Biochemist: This site mixes greasy helical side chains with charged residues and loop backbone, so a binder has to cover the hydrocarbon without stranding polar groups away from water. What are the molecules?

Structural biologist: The target is an Rrf2 family transcriptional regulator from a Phycisphaerae bacterium, and the binder is a nanobody, numbered sequentially rather than by an antibody scheme. However believable, all these structures and binding effects are computed, not measured.

Biochemist: The target sequence is: MEIIRRHSDYGIRALAYLATSGKAMAPCGEIARACGISKGFAYKILQRLASAGLVTSRSGRVGGFRLCKSLDAITLYDVVSLMQGPVEVSKCVVDPRACKRGQVCGLSPKWRKLQDNIVGFLKSTSLQSLLSPPKSVAGRTSRSNRKKTSRQGKRR

The starting nanobody, our first parent, is: QVQLVESGGGLVQPGGSLRLSCAASGFTLRPYYVNWYRQVPGQGLEWVTSISSDGSTSYADSVKGRFTVSRDNPKSTVSLQMNSLKPEDTGVYYCMAVSFGGGLSTHWGQGTQVTVSS

What does F100N do in CDR3?

Structural biologist: Phe100 lies against the target's Ala16, Tyr17, Ala34 and Cys35, and its backbone hydrogen-bonds to the target's Arg13. The change is predicted to be severely deleterious. The mutant has no reliable placement, probably because a small polar amide cannot replace a ring on that hydrophobic patch.

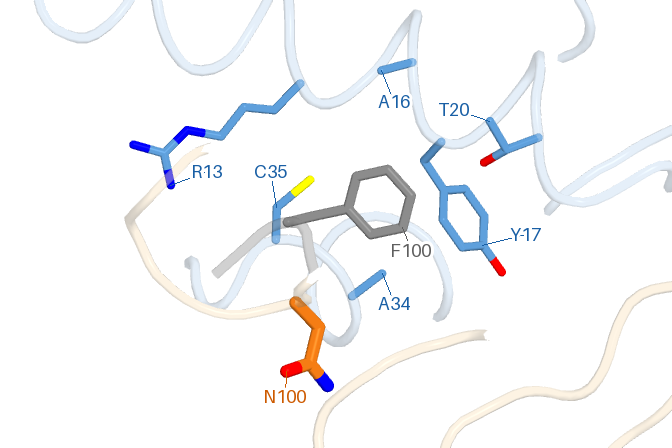
F100N laid onto the parent's pose, with the old side chain gray, the new one orange, and target residues including Ala16, Tyr17 and Cys35 blue. Throughout, dashed lines are the polar contacts of just the one model drawn; the text counts only contacts that most of the models share.

Biochemist: And Y33W, in CDR1?

Structural biologist: Tyr33 rests on the target's Tyr17 and Ala34. Predicted affinity falls steeply. No convincing complex emerges, which suggests that the larger indole lacks room.

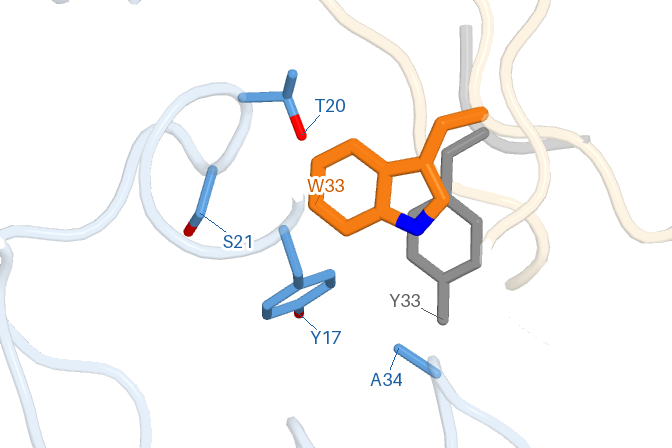
Y33W near the target's Tyr17, Thr20, Ser21 and Ala34.

Biochemist: What about G102E/G103S, in CDR3?

Structural biologist: Both glycines only graze the target's Arg13. The pair is predicted to be neutral. Glu102 hydrogen-bonds to that arginine through its backbone, while Ser103 stays marginal. The opposite charges yield no modelled salt bridge.

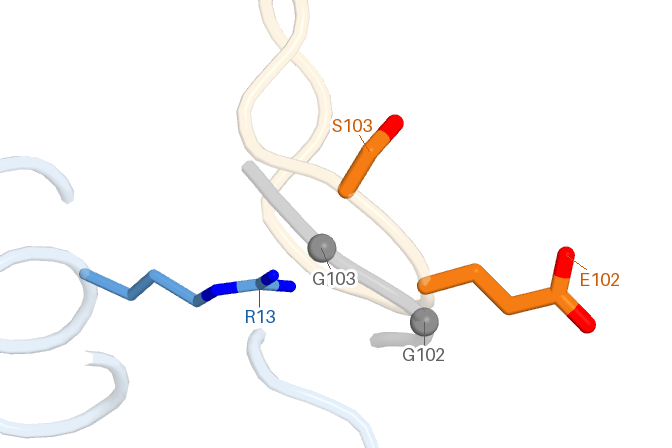
G102E/G103S beside the target's Arg13.

Biochemist: Suppose the change is G102Y.

Structural biologist: Again the glycine's only contact is a faint one with the target's Arg13. Predicted binding is essentially unchanged. The ring scarcely reaches the arginine, so it probably faces solvent, though the binder's Met96 picks up the target's Leu131.

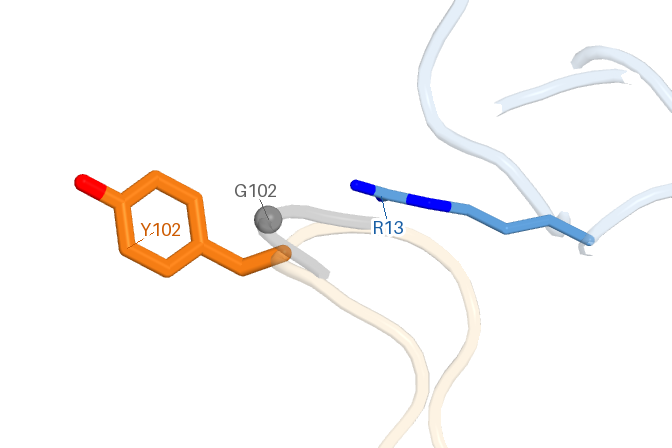
G102Y beside the target's Arg13.

Biochemist: How does V98M/G101A fare?

Structural biologist: In CDR3, Val98 brushes the target's Thr20, and Gly101 its Arg13, Ala34 and Cys35. The modelled interface deteriorates badly. Met98 settles against Thr20 and the binder's Phe100 against Arg13, but the nanobody shifts, and its Leu104 loses the target's Leu130. Extra bulk may displace the loop, though either change could be responsible.

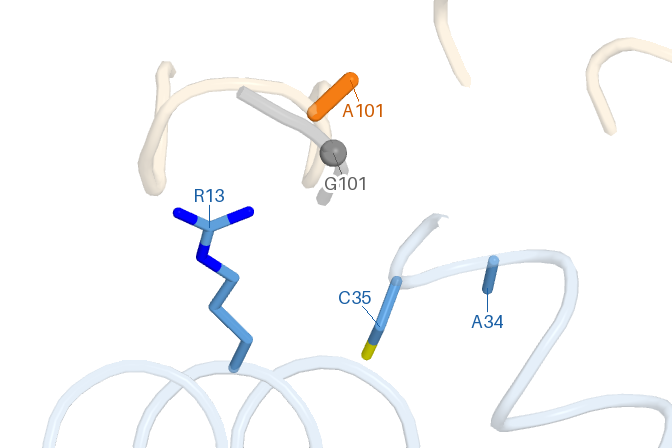
G101A near the target's Arg13, Ala34 and Cys35.

Biochemist: What happens with S58V, in CDR2?

Structural biologist: Ser58 makes glancing contact with the target's Ser21 and Lys23. This change is predicted to be beneficial, and the mutant becomes the parent. Val58 nestles against the target's Gly22 and Lys23. Lysine has a long hydrocarbon stem, which plausibly suits valine better than a hydroxyl.

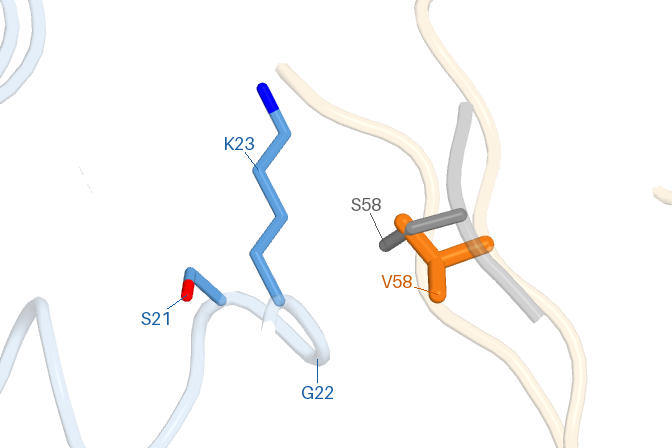
S58V with the target's Ser21, Gly22 and Lys23.

Biochemist: And F100Y/G101R?

Structural biologist: Phe100 occupies its hydrophobic patch, and in this parent Gly101 shares a backbone hydrogen bond with the target's Ala34. Predicted affinity rises, so both changes carry forward. Tyr100 keeps the ring's contacts and hydrogen-bonds to the target's Thr20. Arg101 bonds to the backbone of the target's Arg33 and lies along Cys35 and Gly36. The pose shifts, and the binder's Leu104 gains the target's Leu131. Either new hydrogen bond might help, but this mutant cannot separate them.

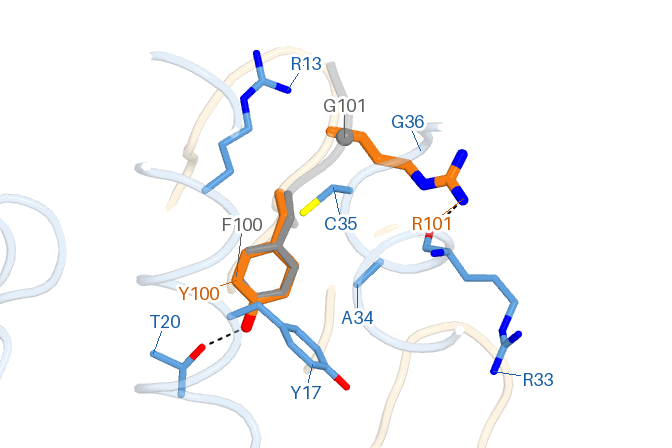
F100Y/G101R with the target's Tyr17, Thr20, Arg33, Ala34 and Cys35.

Biochemist: What of T106I, later in CDR3?

Structural biologist: Thr106 skims the target's Leu130 and Leu131. The change is predicted to be neutral. Ile106 engages Leu131, but the binder's Leu104 lets go of it, so one hydrophobic contact seems to be traded for another.

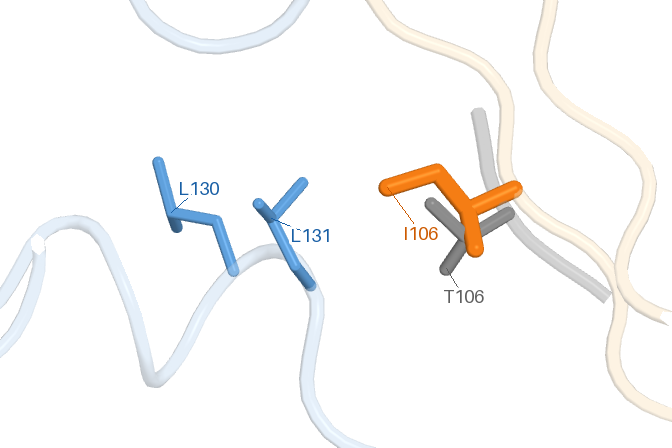
T106I near the target's Leu130 and Leu131.

Biochemist: Take G102I/L104Y.

Structural biologist: Gly102 grazes the target's Arg13, while Leu104 sits against its Ala16, Leu130 and Leu131. Predicted binding is greatly reduced. The pose moves and Ile102 finds no lasting partner. Tyr104 retains Ala16 and Leu130 and hydrogen-bonds to the latter's backbone, but loses Leu131. The ring may fit poorly, or branched isoleucine may strain the loop.

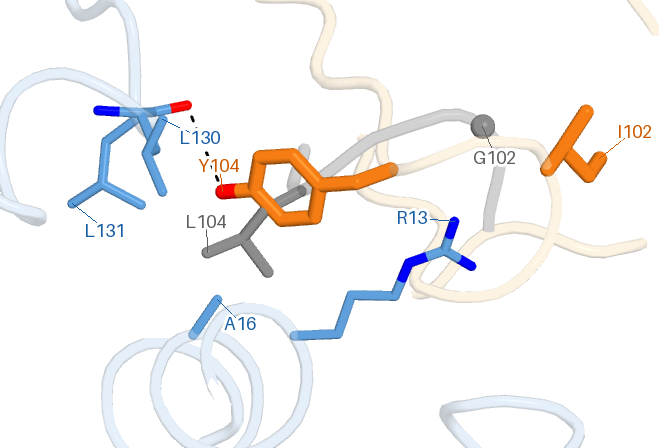
G102I/L104Y with the target's Arg13, Ala16, Leu130 and Leu131.

Biochemist: And G102Q by itself?

Structural biologist: That glycine still has just a light touch on the target's Arg13. Glutamine is predicted to be harmless, without offering a gain. It too only grazes Arg13, though the backbone of the binder's Arg101 now bonds to that residue. Position 102 apparently contributes little through its side chain.

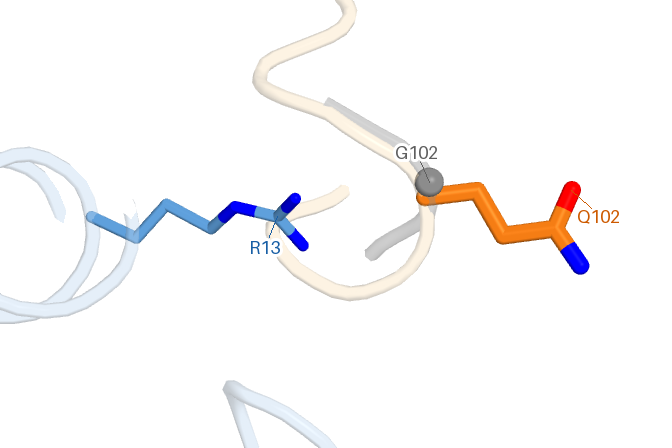
G102Q beside the target's Arg13.

Biochemist: What does L104A do?

Structural biologist: Leu104 bridges the target's Ala16, Leu130 and Leu131. Predicted affinity falls sharply. Alanine hardly reaches Ala16 and Leu131, and the nanobody shifts. A methyl group is probably too short to fill the space between those helices.

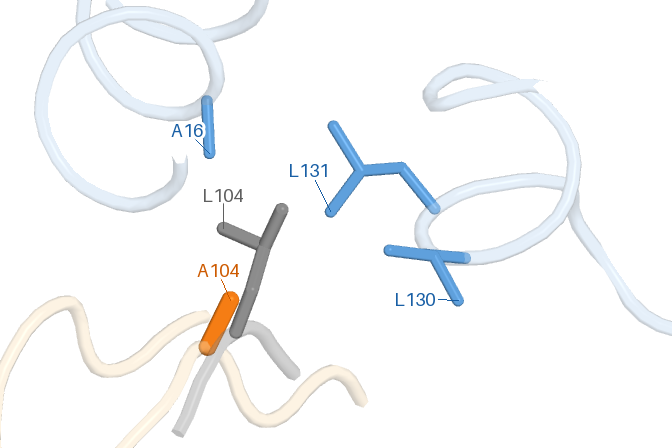
L104A with the target's Ala16, Leu130 and Leu131.

Biochemist: How about S99R/T106V?

Structural biologist: Ser99, in CDR3, has no stable target contact, and Thr106 is at the fringe of the target's Leu130 and Leu131. The modelled interface improves, making this mutant the parent. Yet Arg99 has no steady partner, and Val106 remains peripheral. The binder's Arg101 gains a backbone-to-backbone bond with the target's Ala34 and gives up Cys35. The loop may sit more favorably, but the contacts don't explain the gain or assign it to either change.

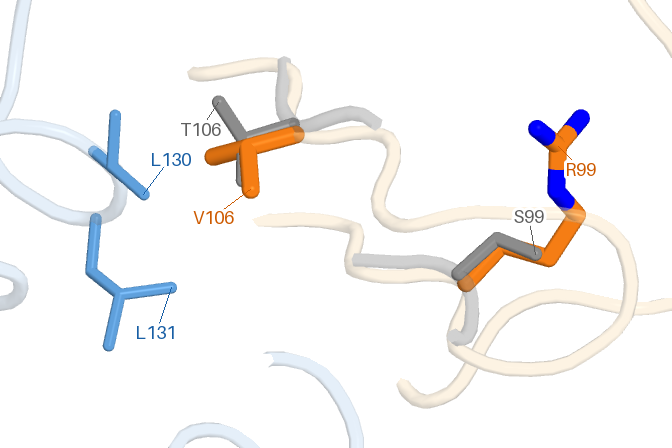
S99R/T106V near the target's Leu130 and Leu131.

Biochemist: And the reversal Y100F?

Structural biologist: Tyr100 covers the target's Ala16, Tyr17, Ala34 and Cys35, with hydrogen bonds to Arg13 and Thr20. Predicted binding is about the same, and the parent keeps tyrosine. Phenylalanine loses only the Thr20 bond, while the binder's Tyr33 regains the target's Ala34. The ring seems to matter more than the hydroxyl, hinting that Arg101 supplied the gain from F100Y/G101R.

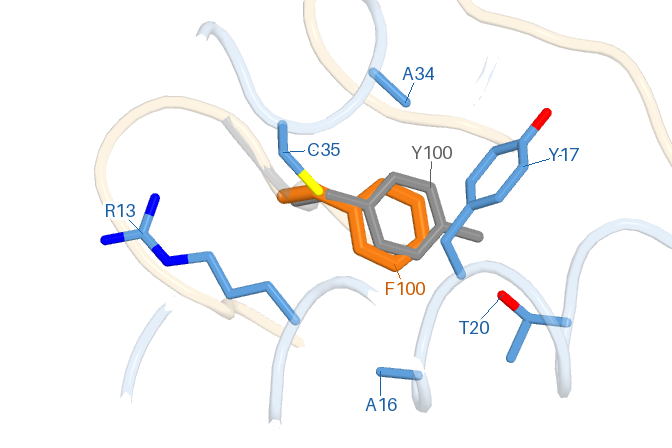
Y100F with the target's Ala16, Tyr17, Thr20, Ala34 and Cys35.

Biochemist: What about R101P?

Structural biologist: Arg101 hydrogen-bonds to the backbone of the target's Arg33 and Ala34 and leans on Gly36. The change is predicted to be very harmful. Proline keeps only faint contacts, and the binder's Leu104 loses the target's Leu131, although its Tyr33 gains Ala34. Proline has neither a backbone NH nor a donor side chain, and restricts the loop's shape, any of which could explain this.

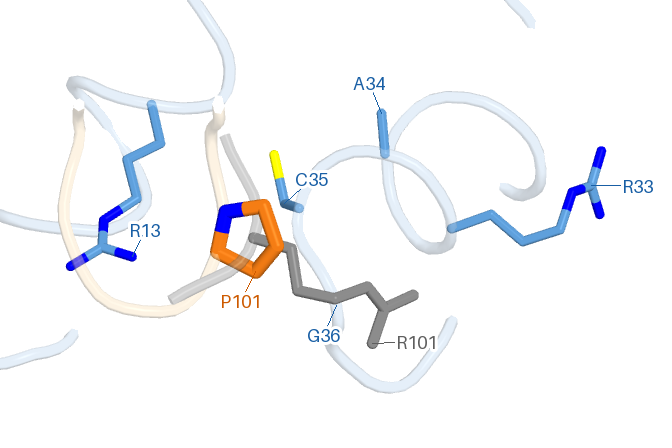
R101P near the target's Arg33, Ala34, Cys35 and Gly36.

Biochemist: And L104S?

Structural biologist: Leu104 is again seated among the target's Ala16, Leu130 and Leu131. Serine is predicted to be strongly deleterious. The mutant has no dependable binding pose. Serine is short like alanine, and polar too, so it probably leaves that greasy surface uncovered.

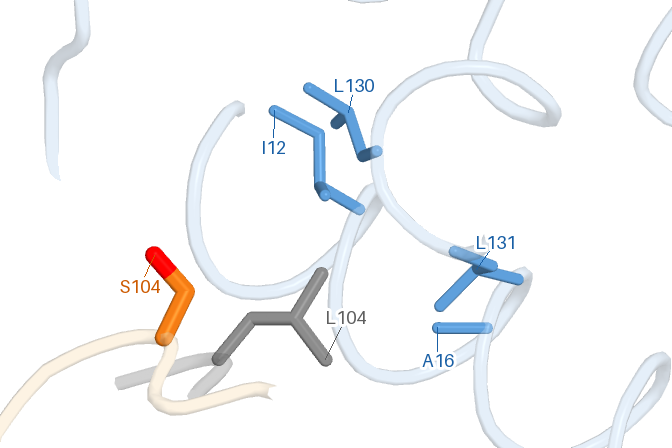
L104S laid onto the parent's pose, with the target's Ile12, Ala16, Leu130 and Leu131.

Biochemist: What comes of Y33F/Y100P?

Structural biologist: Tyr33 touches the target's Tyr17, while Tyr100 covers the patch around it and bonds to the target's Arg13 and Thr20. Predicted binding is drastically reduced. No trustworthy arrangement remains. I suspect proline, which removes the aromatic ring and constrains the backbone, but Y33F is not tested alone.

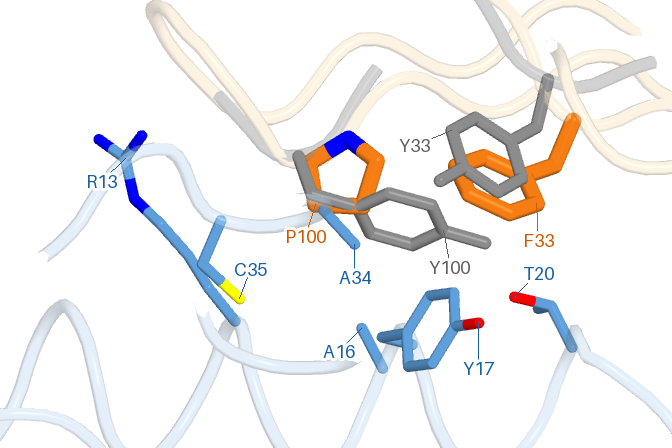
Y33F/Y100P with the target's Arg13, Ala16, Tyr17, Thr20 and Ala34.

Biochemist: And G102A/G103L?

Structural biologist: Gly102 lightly touches the target's Arg13 and Cys35, and Gly103 its Asp9 and Arg13. The pair is predicted to be harmful. Ala102 makes a backbone bond to Arg13, which Leu103 merely brushes. The binder's Tyr33 gains the target's Ala34, and its Tyr94 bonds to the target's Arg140. However, the binder's Arg101 loses its Ala34 bond, and its Leu104 loses Leu131. Since position 102 tolerates larger residues, Leu103 may be what disturbs the loop.

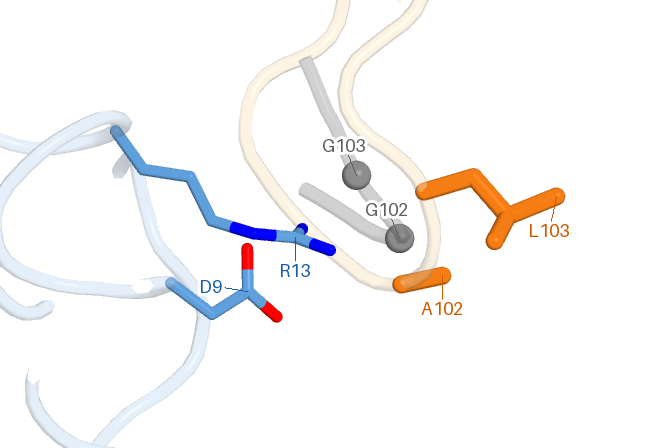
G102A/G103L near the target's Asp9 and Arg13.

Biochemist: What does Y33G/S50T do?

Structural biologist: Tyr33 rests against the target's Tyr17, and Ser50, in CDR2, skirts its Thr20, Ser21 and Gly22. Together the changes are predicted to be neutral, so the parent stands. Gly33 has no steady contact, Thr50 meets Ser21, and the pose shifts. Either the tyrosine is dispensable or threonine compensates.

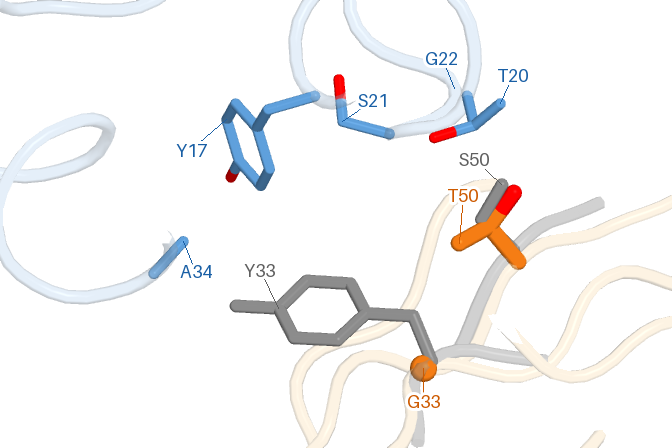
Y33G/S50T near the target's Tyr17, Thr20, Ser21 and Gly22.

Biochemist: Which design is best overall?

Structural biologist: The one carrying S58V/S99R/F100Y/G101R/T106V. Its predicted binding is greatly improved over the start, and its interface is modelled with confidence.

Its sequence is: QVQLVESGGGLVQPGGSLRLSCAASGFTLRPYYVNWYRQVPGQGLEWVTSISSDGSTVYADSVKGRFTVSRDNPKSTVSLQMNSLKPEDTGVYYCMAVRYRGGLSVHWGQGTQVTVSS

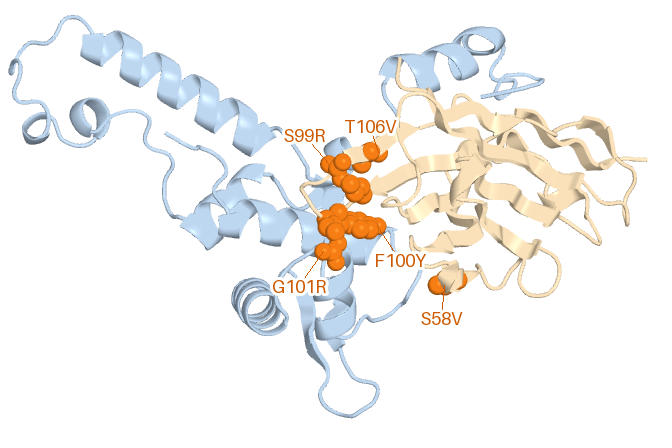
The whole final complex, with the target pale blue, the binder pale orange, and side chains that differ from the start as orange spheres.

Biochemist: So what does this target want from a binder?

Structural biologist: The predictions favor hydrophobic anchors in CDR3: phenylalanine or tyrosine at 100, over the target's Ala16, Tyr17, Ala34 and Cys35, and leucine at 104, against its Ala16, Leu130 and Leu131. Between them they favor arginine at 101, hydrogen-bonding to the backbone of the target's Arg33 and Ala34. Valine suits position 58, beside the target's Lys23, and the binder's Arg99 and Val106 are favored as a pair, for unclear reasons.

The framework also contributes in the model, although no mutant tests it. The binder's Trp108 bonds to the backbone of the target's Leu131 and covers Ser132 to Pro134, while the binder's Leu45, Trp47 and Tyr94 meet the target's Pro133, Gly22 and Val137, respectively.

Binder position 102 accepts tyrosine or glutamine without predicted benefit. The predictions argue against small or polar replacements for the anchors, proline at 101 and probably 100, tryptophan at 33, and possibly bulk at 103. They also discourage new contacts that come at the expense of those made by positions 101 and 104.